Nanobody substitutions against a Blautia WXG100 protein

An exposed helical surface that mixes charged side chains with small and nonpolar ones poses two problems for a binder: it must replace the water around the charges with suitable partners, and it must fit closely over the patches between them. Here the surface belongs to a WXG100 family type VII secretion target from Blautia, possibly one domain of the protein, and the binder is a 122-residue nanobody. All structures and binding changes come from computational prediction, and none is measured in the lab.

Target sequence: MAENEVEVNLNALCEDIEKLQAAVQQMDDKVKNVFDAVGELGRMWEGPEKEGFLRQIESDYQSCQEMCEILRDLIGGLTYAEGEYRKCEQRIDDLVEAVRI

Starting nanobody: QVQLVESGGGSVQAGGSLRLSCAASGSISSLNSIGWYRQAPGKQRELVAAIYNGVYIEYADFVKGRFTISRDNAKNTVYLQMNSLKPEDTAVYYCKARRPINGNYFNAIRYWGQGTQVTVSS

Structure prediction before any mutation:
Amino acid sequence: MAENEVEVNLNALCEDIEKLQAAVQQMDDKVKNVFDAVGELGRMWEGPEKEGFLRQIESDYQSCQEMCEILRDLIGGLTYAEGEYRKCEQRIDDLVEAVRI
Amino acid sequence: QVQLVESGGGSVQAGGSLRLSCAASGSISSLNSIGWYRQAPGKQRELVAAIYNGVYIEYADFVKGRFTISRDNAKNTVYLQMNSLKPEDTAVYYCKARRPINGNYFNAIRYWGQGTQVTVSS
């Protein structure tokens, strides 16, 4: 029973990790595309507020990048946790085998 | 308190290889993530490759199997092996690391290296 619940949770965790990886990649791609486009428009601007606009765009891009990085840190933590559960599962299997004679 | 020092940049012909190194002054095992970003003139800084929690490796789509990230914990160093280099890979390459504050993955201290120039000629 406990081993079956662990296997079900690990499969669900693996699937959720994959979904999160894909979502973060899509977000990263969209962020790059938006800020590349906005940056092109800003470089075409000849007004007195141009430099302030470009600084704000760079700051906003860095904030969005930081969000992607936080989510990738989360993915890394989940990936590590999955690995540790699988190691624990293997040690339990080894102990069961060692008791059988 | 982590300091990151990049090395291994330089000029190569298209199709050539370079290996970048990022030496950390503290233990890299205490970092949430460590990896490589690049910035070409007039472009936004972008992820190239990173290792998250020592187990999850991310590569940007433009890498397409040409680059490999690795780490050596004993030397506190992360490497980027760059093969089949293209002129589009010309950029300043930065090492970046994140360390959690009080175990909080959402709030981390960020460390950046000074950057190393990679130039790929046609």

Numbering runs sequentially along each chain and follows no antibody scheme. Target residues are labelled as such, and all others belong to the nanobody. The site includes acidic target E66, E69 and D73, basic target R72, and target G76 and G77, which leave the helix backbone exposed. Each variant is built on the parent sequence, the best design up to that point.

The first variant is N32S+N53Q. N32 in CDR1 rests against target D73, while N53 in CDR2 hydrogen bonds to the backbone of that residue and lies over target G76. In the computational screen, the pair is predicted to strengthen binding, and it becomes the parent sequence. S32 now hydrogen bonds to target D73, and Q53 keeps the backbone bond while extending to target G77. A small donor beside the carboxylate and a longer side chain over the glycines are both plausible contributors.

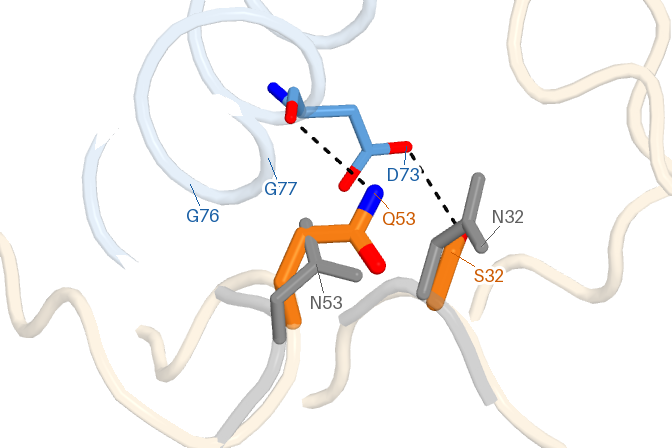
N32S+N53Q beside target D73, G76 and G77, with old side chains gray, new ones orange and target residues blue. Dashes in these pictures mark polar contacts in a single prediction; the discussion ignores those that don't recur across predictions.

Y52R+F106D replaces two aromatics. Y52 in CDR2 hydrogen bonds to target E69 and packs against target E69, R72 and D73, and F106 in CDR3 covers target I70. With both substitutions in place, the nanobody is predicted to bind far more loosely. R52 forms salt bridges with target E69 and D73 but sits near the like charge of target R72, and D106 hardly reaches target I70. Repulsion and lost hydrophobic cover probably outweigh the new ion pairs.

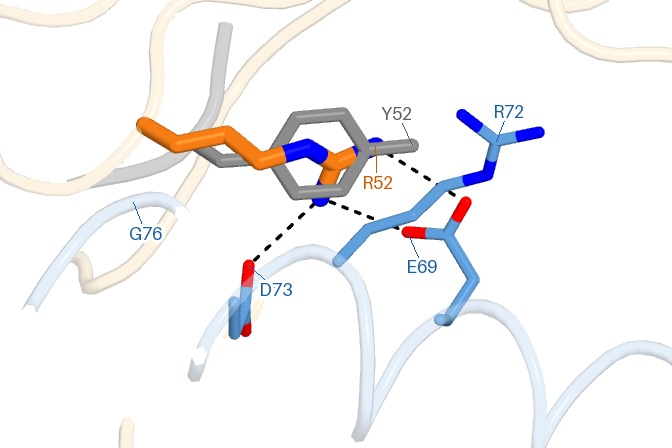
Y52R with target E69, R72, D73 and G76.

S32N+Y52F alters the side chains that hydrogen bond to target D73 and E69, respectively. When the pair is introduced, the modelled complex is weaker. N32 still bonds to target D73, and F52 keeps the ring packing but has no hydroxyl for target E69. K96 and R98 form salt bridges with that glutamate, apparently without making up the loss. Q53 also loses its backbone bond, so the hydroxyl is only one suspect.

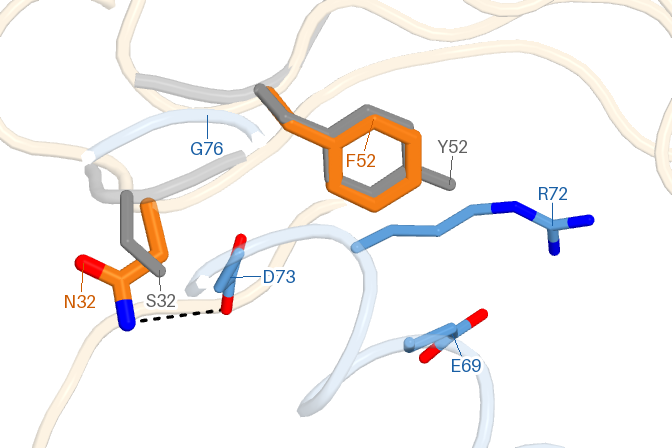
S32N+Y52F with target E69, R72, D73 and G76.

Y52W+R110Y changes the same tyrosine along with R110 in CDR3, which packs against target E66 and forms a salt bridge with it. In comparison to the parent sequence, this variant shows a loss of predicted affinity. W52 packs without bonding to target E69, and Y110 touches target E66 without a charge. K96 and R98 lose their bridges to target E66 too, suggesting that both glutamates are less well matched.

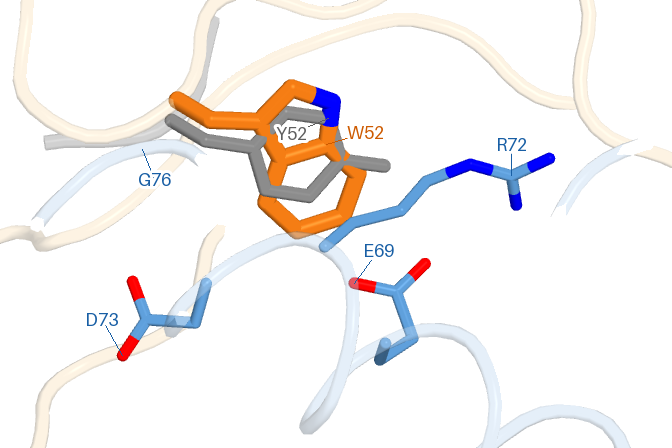
Y52W with target E69, R72, D73 and G76.

R98Y+R110N replaces two CDR3 arginines. R98 bridges target E66 and D73 and leans on target I70, and R110 pairs with target E66. On assessment, the variant underperforms the parent sequence in predicted binding. Y98 only grazes target I70, N110 only grazes target E66, and the bridge from K96 to target E66 disappears. The acidic patch likely needs more positive charge than remains.

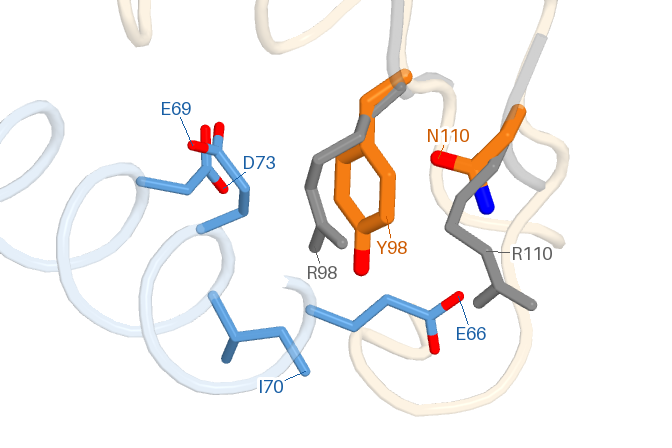
R98Y+R110N with target E66, E69, I70 and D73.

Y56V+R110K involves Y56 in CDR2, whose ring spans target Q21, R72, I75 and G76, and the R110 bridge to target E66. The screen predicts weaker binding. V56 reaches only target G76 and T79, and K110 touches target E66 without a salt bridge. Valine seems too short to cover the tyrosine's patch, although either substitution could contribute.

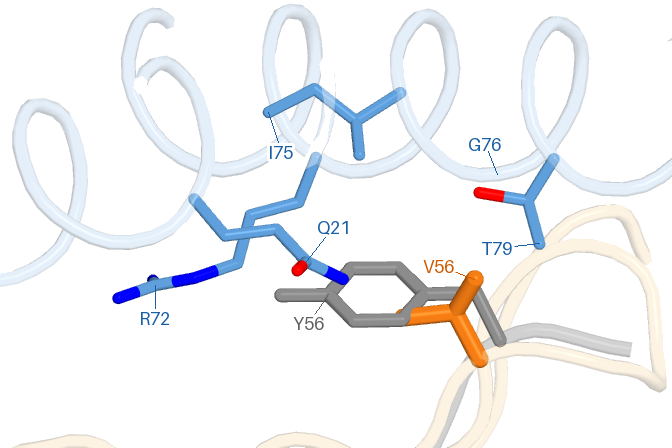
Y56V with target Q21, R72, I75, G76 and T79.

Y56S+R98S puts serine in place of both that ring and the arginine linking target E66 and D73. With these changes, the nanobody is expected to bind far more loosely. The model finds no reliable placement on the target, so new contacts cannot be read. Removing broad packing and charge pairing together may leave too little to hold the complex.

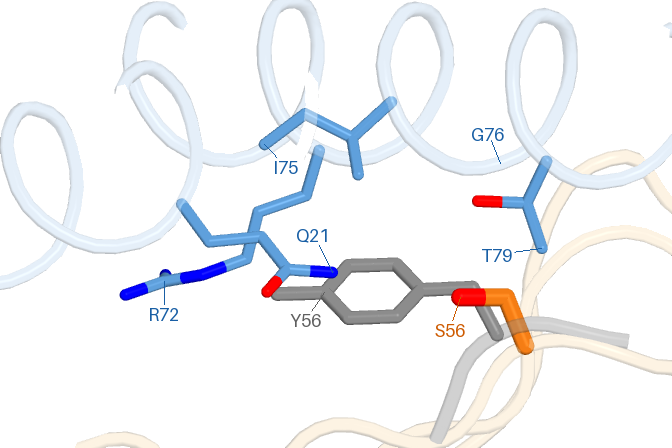
Y56S, laid onto the parent's pose, with target Q21, R72, I75, G76 and T79.

Y56P+Y59M replaces the Y56 ring again, together with Y59, which has no consistent contact with the target. When both are introduced, the computed complex is much weaker. Neither new residue holds a contact, and Y52 loses its hold on target E69 and D73. Proline restricts the backbone and lacks an amide hydrogen, so it may distort CDR2 as well as vacate the patch.

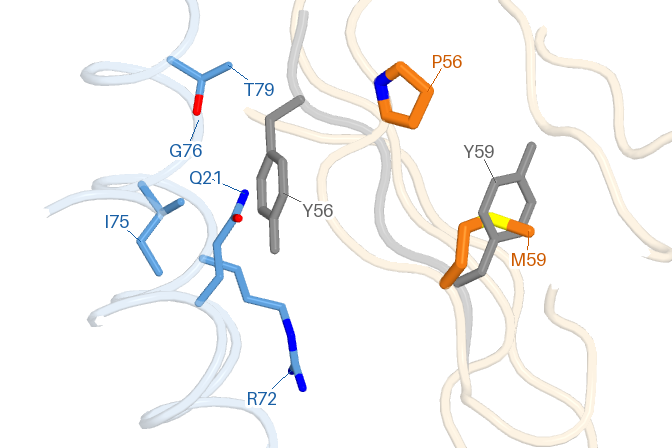
Y56P+Y59M with target Q21, R72, I75, G76 and T79.

E58Y+P100L changes E58 in CDR2, which lies against target R72, and P100 in CDR3, which has no lasting contact. Relative to the parent sequence, the variant shows a gain in predicted affinity, and both substitutions are carried forward. Y58 keeps the contact with target R72, packs on target Q25 and hydrogen bonds to it. L100 just brushes target D73, but nearby Y105 now settles on target D73 and L74, while Q53 loses its backbone bond. The gain could come from the tyrosine's reach, a rearranged CDR3, or both.

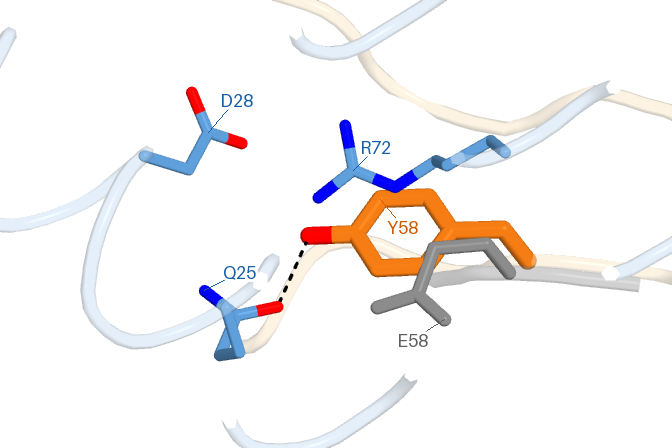
E58Y with target Q25, D28 and R72.

Q53A+R98K shortens the side chain over target G76 and G77 and swaps the cation that bridges target E66 and D73. On assessment, its predicted binding is about that of the parent sequence, which is retained. A53 still covers target G76, and K98 keeps both salt bridges without packing on target I70. Charge may matter more than exact shape at position 98.

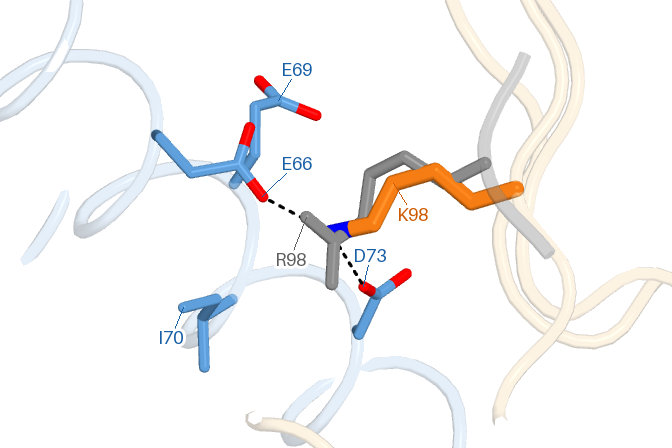
R98K with target E66, E69, I70 and D73.

Y105R+R110H changes the ring on target D73 and L74 and the arginine paired with target E66. In the screen, the pair is predicted to leave binding essentially unchanged, and the parent stays. R105 packs on target I70, D73 and L74 and gains a salt bridge and a backbone hydrogen bond to target D73. H110 hydrogen bonds to target E66. However, S32, Y37 and K96 each lose a polar contact, so gains and losses may cancel.

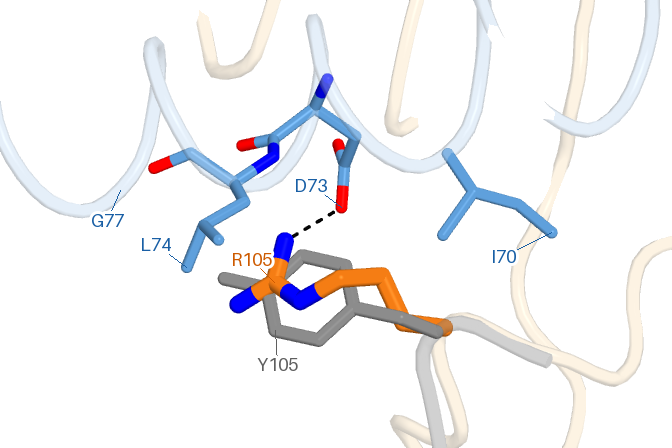
Y105R with target I70, D73, L74 and G77.

Y52W+Q53G alters the tyrosine bonded to target E69 and its neighbour over the target glycines. With both in place, the nanobody is predicted to bind more loosely. W52 again packs without the hydrogen bond, and G53 scarcely meets target G76 and Y80. Both tryptophan variants lose ground, which points toward a preference for tyrosine, though glycine may also loosen the loop.

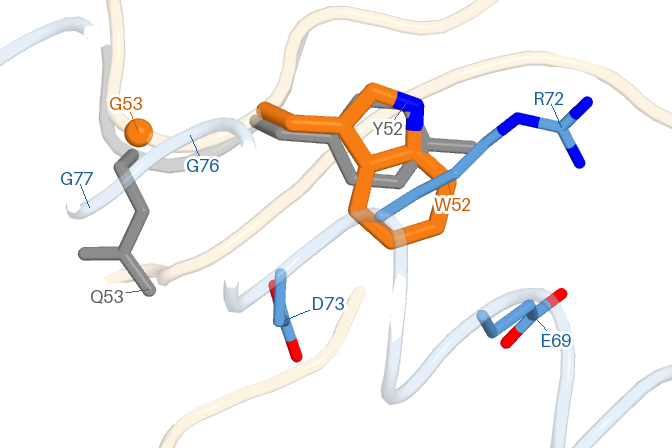
Y52W+Q53G with target E69, R72, D73, G76 and G77.

Y105F+R110K makes conservative changes to the residues on target D73 and L74 and on target E66. When they are introduced, the modelled complex is about as tight as before, and the parent is kept. F105 packs as the tyrosine does, and K110 touches target E66 without a salt bridge. Neither the hydroxyl nor that bridge appears essential, which makes valine the likelier cause of the Y56V+R110K result.

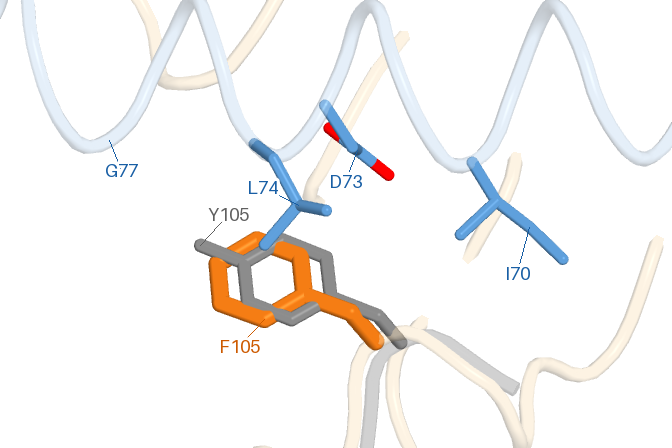
Y105F with target I70, D73, L74 and G77.

S32L+V55I enlarges S32, which hydrogen bonds to target D73, and V55 in CDR2, which rests on target T79 and Y80. Compared with the parent sequence, the variant shows lower predicted affinity. I55 touches the same residues as valine, while L32 presses on target D73 with no donor to offer. A nonpolar group against a carboxylate is the more evident cost, though the two substitutions are not separated.

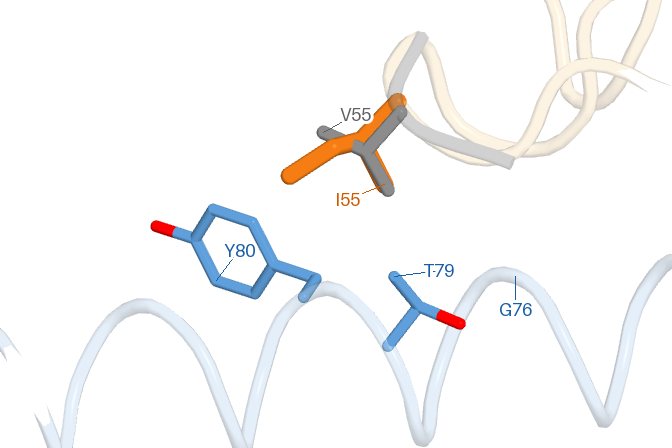
V55I with target G76, T79 and Y80.

Y105E+R110K places an acid where the ring meets target D73 and L74, and a lysine opposite target E66. On assessment, it performs like the parent sequence in predicted binding and does not replace it. E105 packs on the same two residues, and this time K110 forms the salt bridge. The contacts do not explain why an acid is tolerated beside target D73, but position 105 appears permissive.

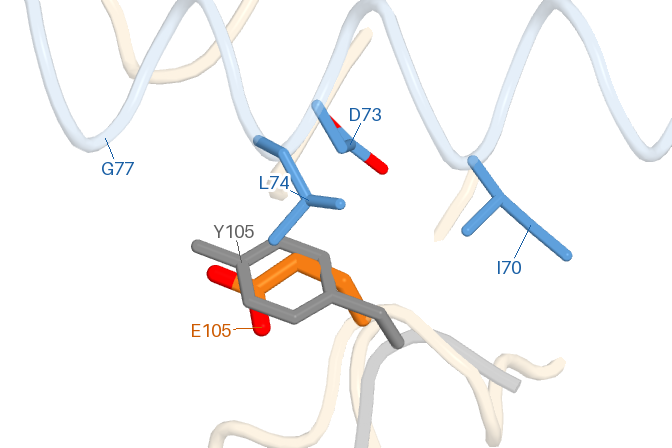
Y105E with target I70, D73, L74 and G77.

Y52R+Y58N replaces the tyrosines that hydrogen bond to target E69 and Q25, both of which also touch target R72. The screen predicts weaker binding. R52 again gains two salt bridges at the price of a nearby like charge. N58 loses target Q25 and barely reaches target R72, from which Y56 also withdraws. That arginine seems better accommodated among aromatic rings than beside another cation.

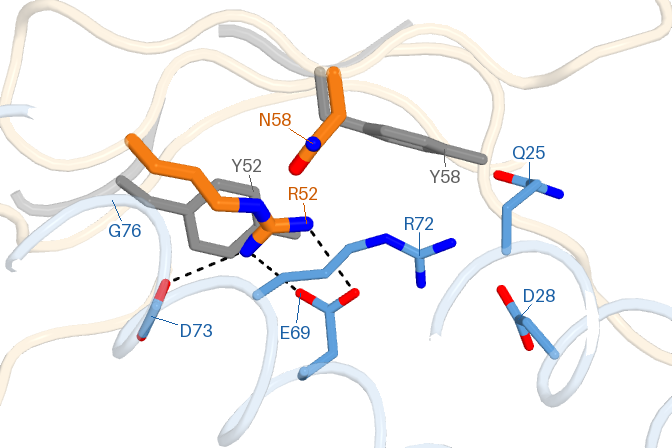
Y52R+Y58N with target Q25, D28, E69, R72, D73 and G76.

S32F+Y56I changes the serine bonded to target D73 and the ring across target Q21, R72, I75 and G76. With these substitutions, the nanobody is expected to bind much more loosely. F32 finds no stable contact, I56 reaches only target G76 and T79, and Y58 loses target Q25. As with valine, a branched aliphatic side chain seems a poor stand-in for the ring, here compounded by losing the serine's bond.

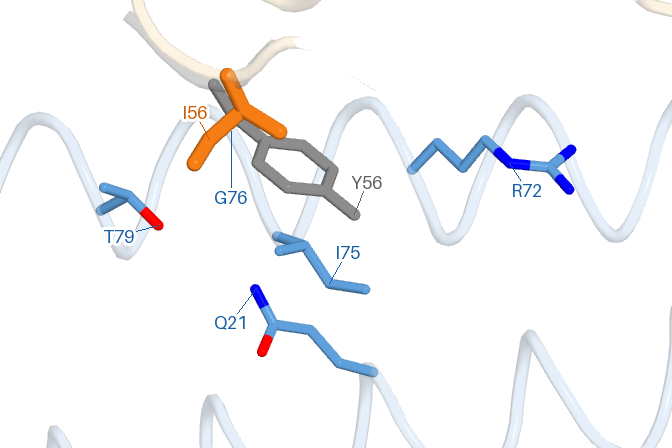
Y56I with target Q21, R72, I75, G76 and T79.

Y52F+Q53S removes the hydroxyl bonded to target E69 and shortens the residue over target G76 and G77. When the pair is introduced, the predicted complex is weaker. S53 gains a hydrogen bond to the backbone of target G77, but F52 loses target E69 altogether. Since a short alanine at position 53 is tolerated alongside R98K, the missing hydroxyl is the likelier cause.

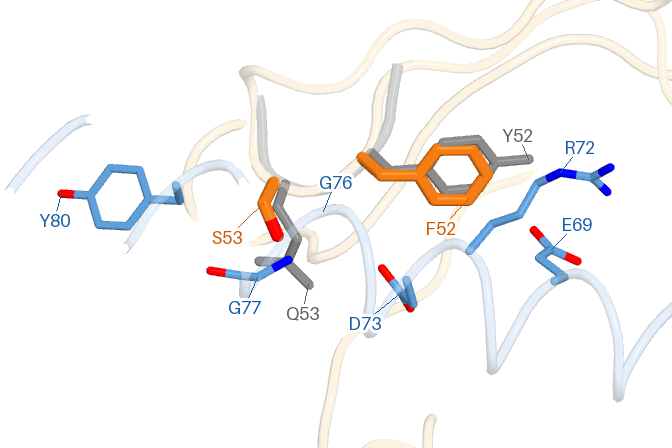
Y52F+Q53S with target E69, R72, D73, G76, G77 and Y80.

S33R+Y56S lengthens S33 in CDR1, which only skims target D73, and trims the ring spanning target Q21, R72, I75 and G76. In comparison to the parent sequence, the variant shows a large loss of predicted affinity. No dependable binding geometry emerges, as with the other Y56S variant. The shared loss of the ring is the simplest explanation, although R33 may also crowd the interface.

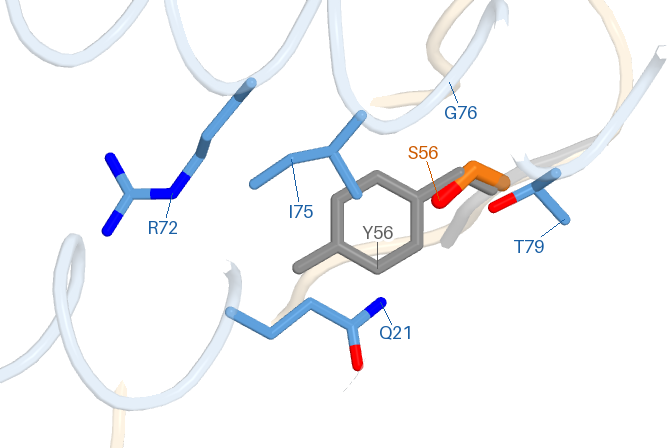
Y56S with target Q21, R72, I75, G76 and T79.

The best design overall carries N32S+N53Q+E58Y+P100L. It is predicted to bind far better than the starting nanobody, with moderate confidence in the modelled interface.

Final nanobody: QVQLVESGGGSVQAGGSLRLSCAASGSISSLSSIGWYRQAPGKQRELVAAIYQGVYIYYADFVKGRFTISRDNAKNTVYLQMNSLKPEDTAVYYCKARRLINGNYFNAIRYWGQGTQVTVSS

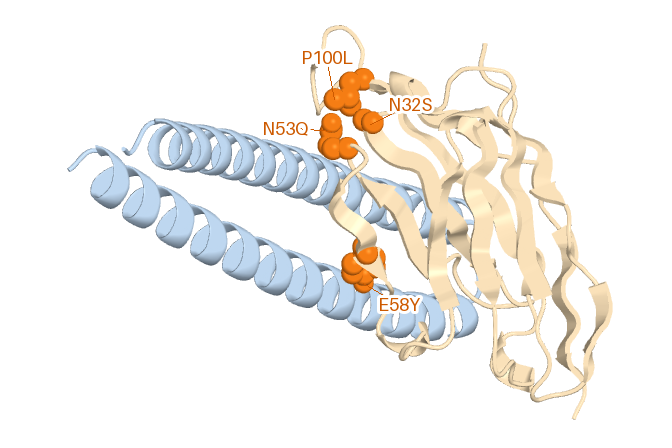
The final complex, with the target pale blue, the nanobody pale orange and side chains that differ from the start as orange spheres.

Because every variant pairs two substitutions, the preferences at single positions are inferences. For this target, the predictions favor CDR2 tyrosines around target R72: Y52 with its hydroxyl on target E69, Y56 spread over target Q21, I75 and G76, and Y58 reaching target Q25. They also favor a small hydrogen-bond donor at position 32 for target D73, and arginine or lysine at position 98 to bridge target E66 and D73. The best design keeps K96 and R110 on target E66, nonpolar F106 on target I70, and V55 on target T79 and Y80. Its framework contacts, from Y37 to target E69 and from Q44 and R45 to the region of target Y61 and Q65, remain untested.

Positions 53, 105 and 110 appear to allow some variety. The predictions argue against small, branched or proline residues at position 56, replacing the tyrosine at 52 even with a salt-bridging arginine, bulky nonpolar groups at 32, and stripping CDR3 of the positive charge that faces the target's acids.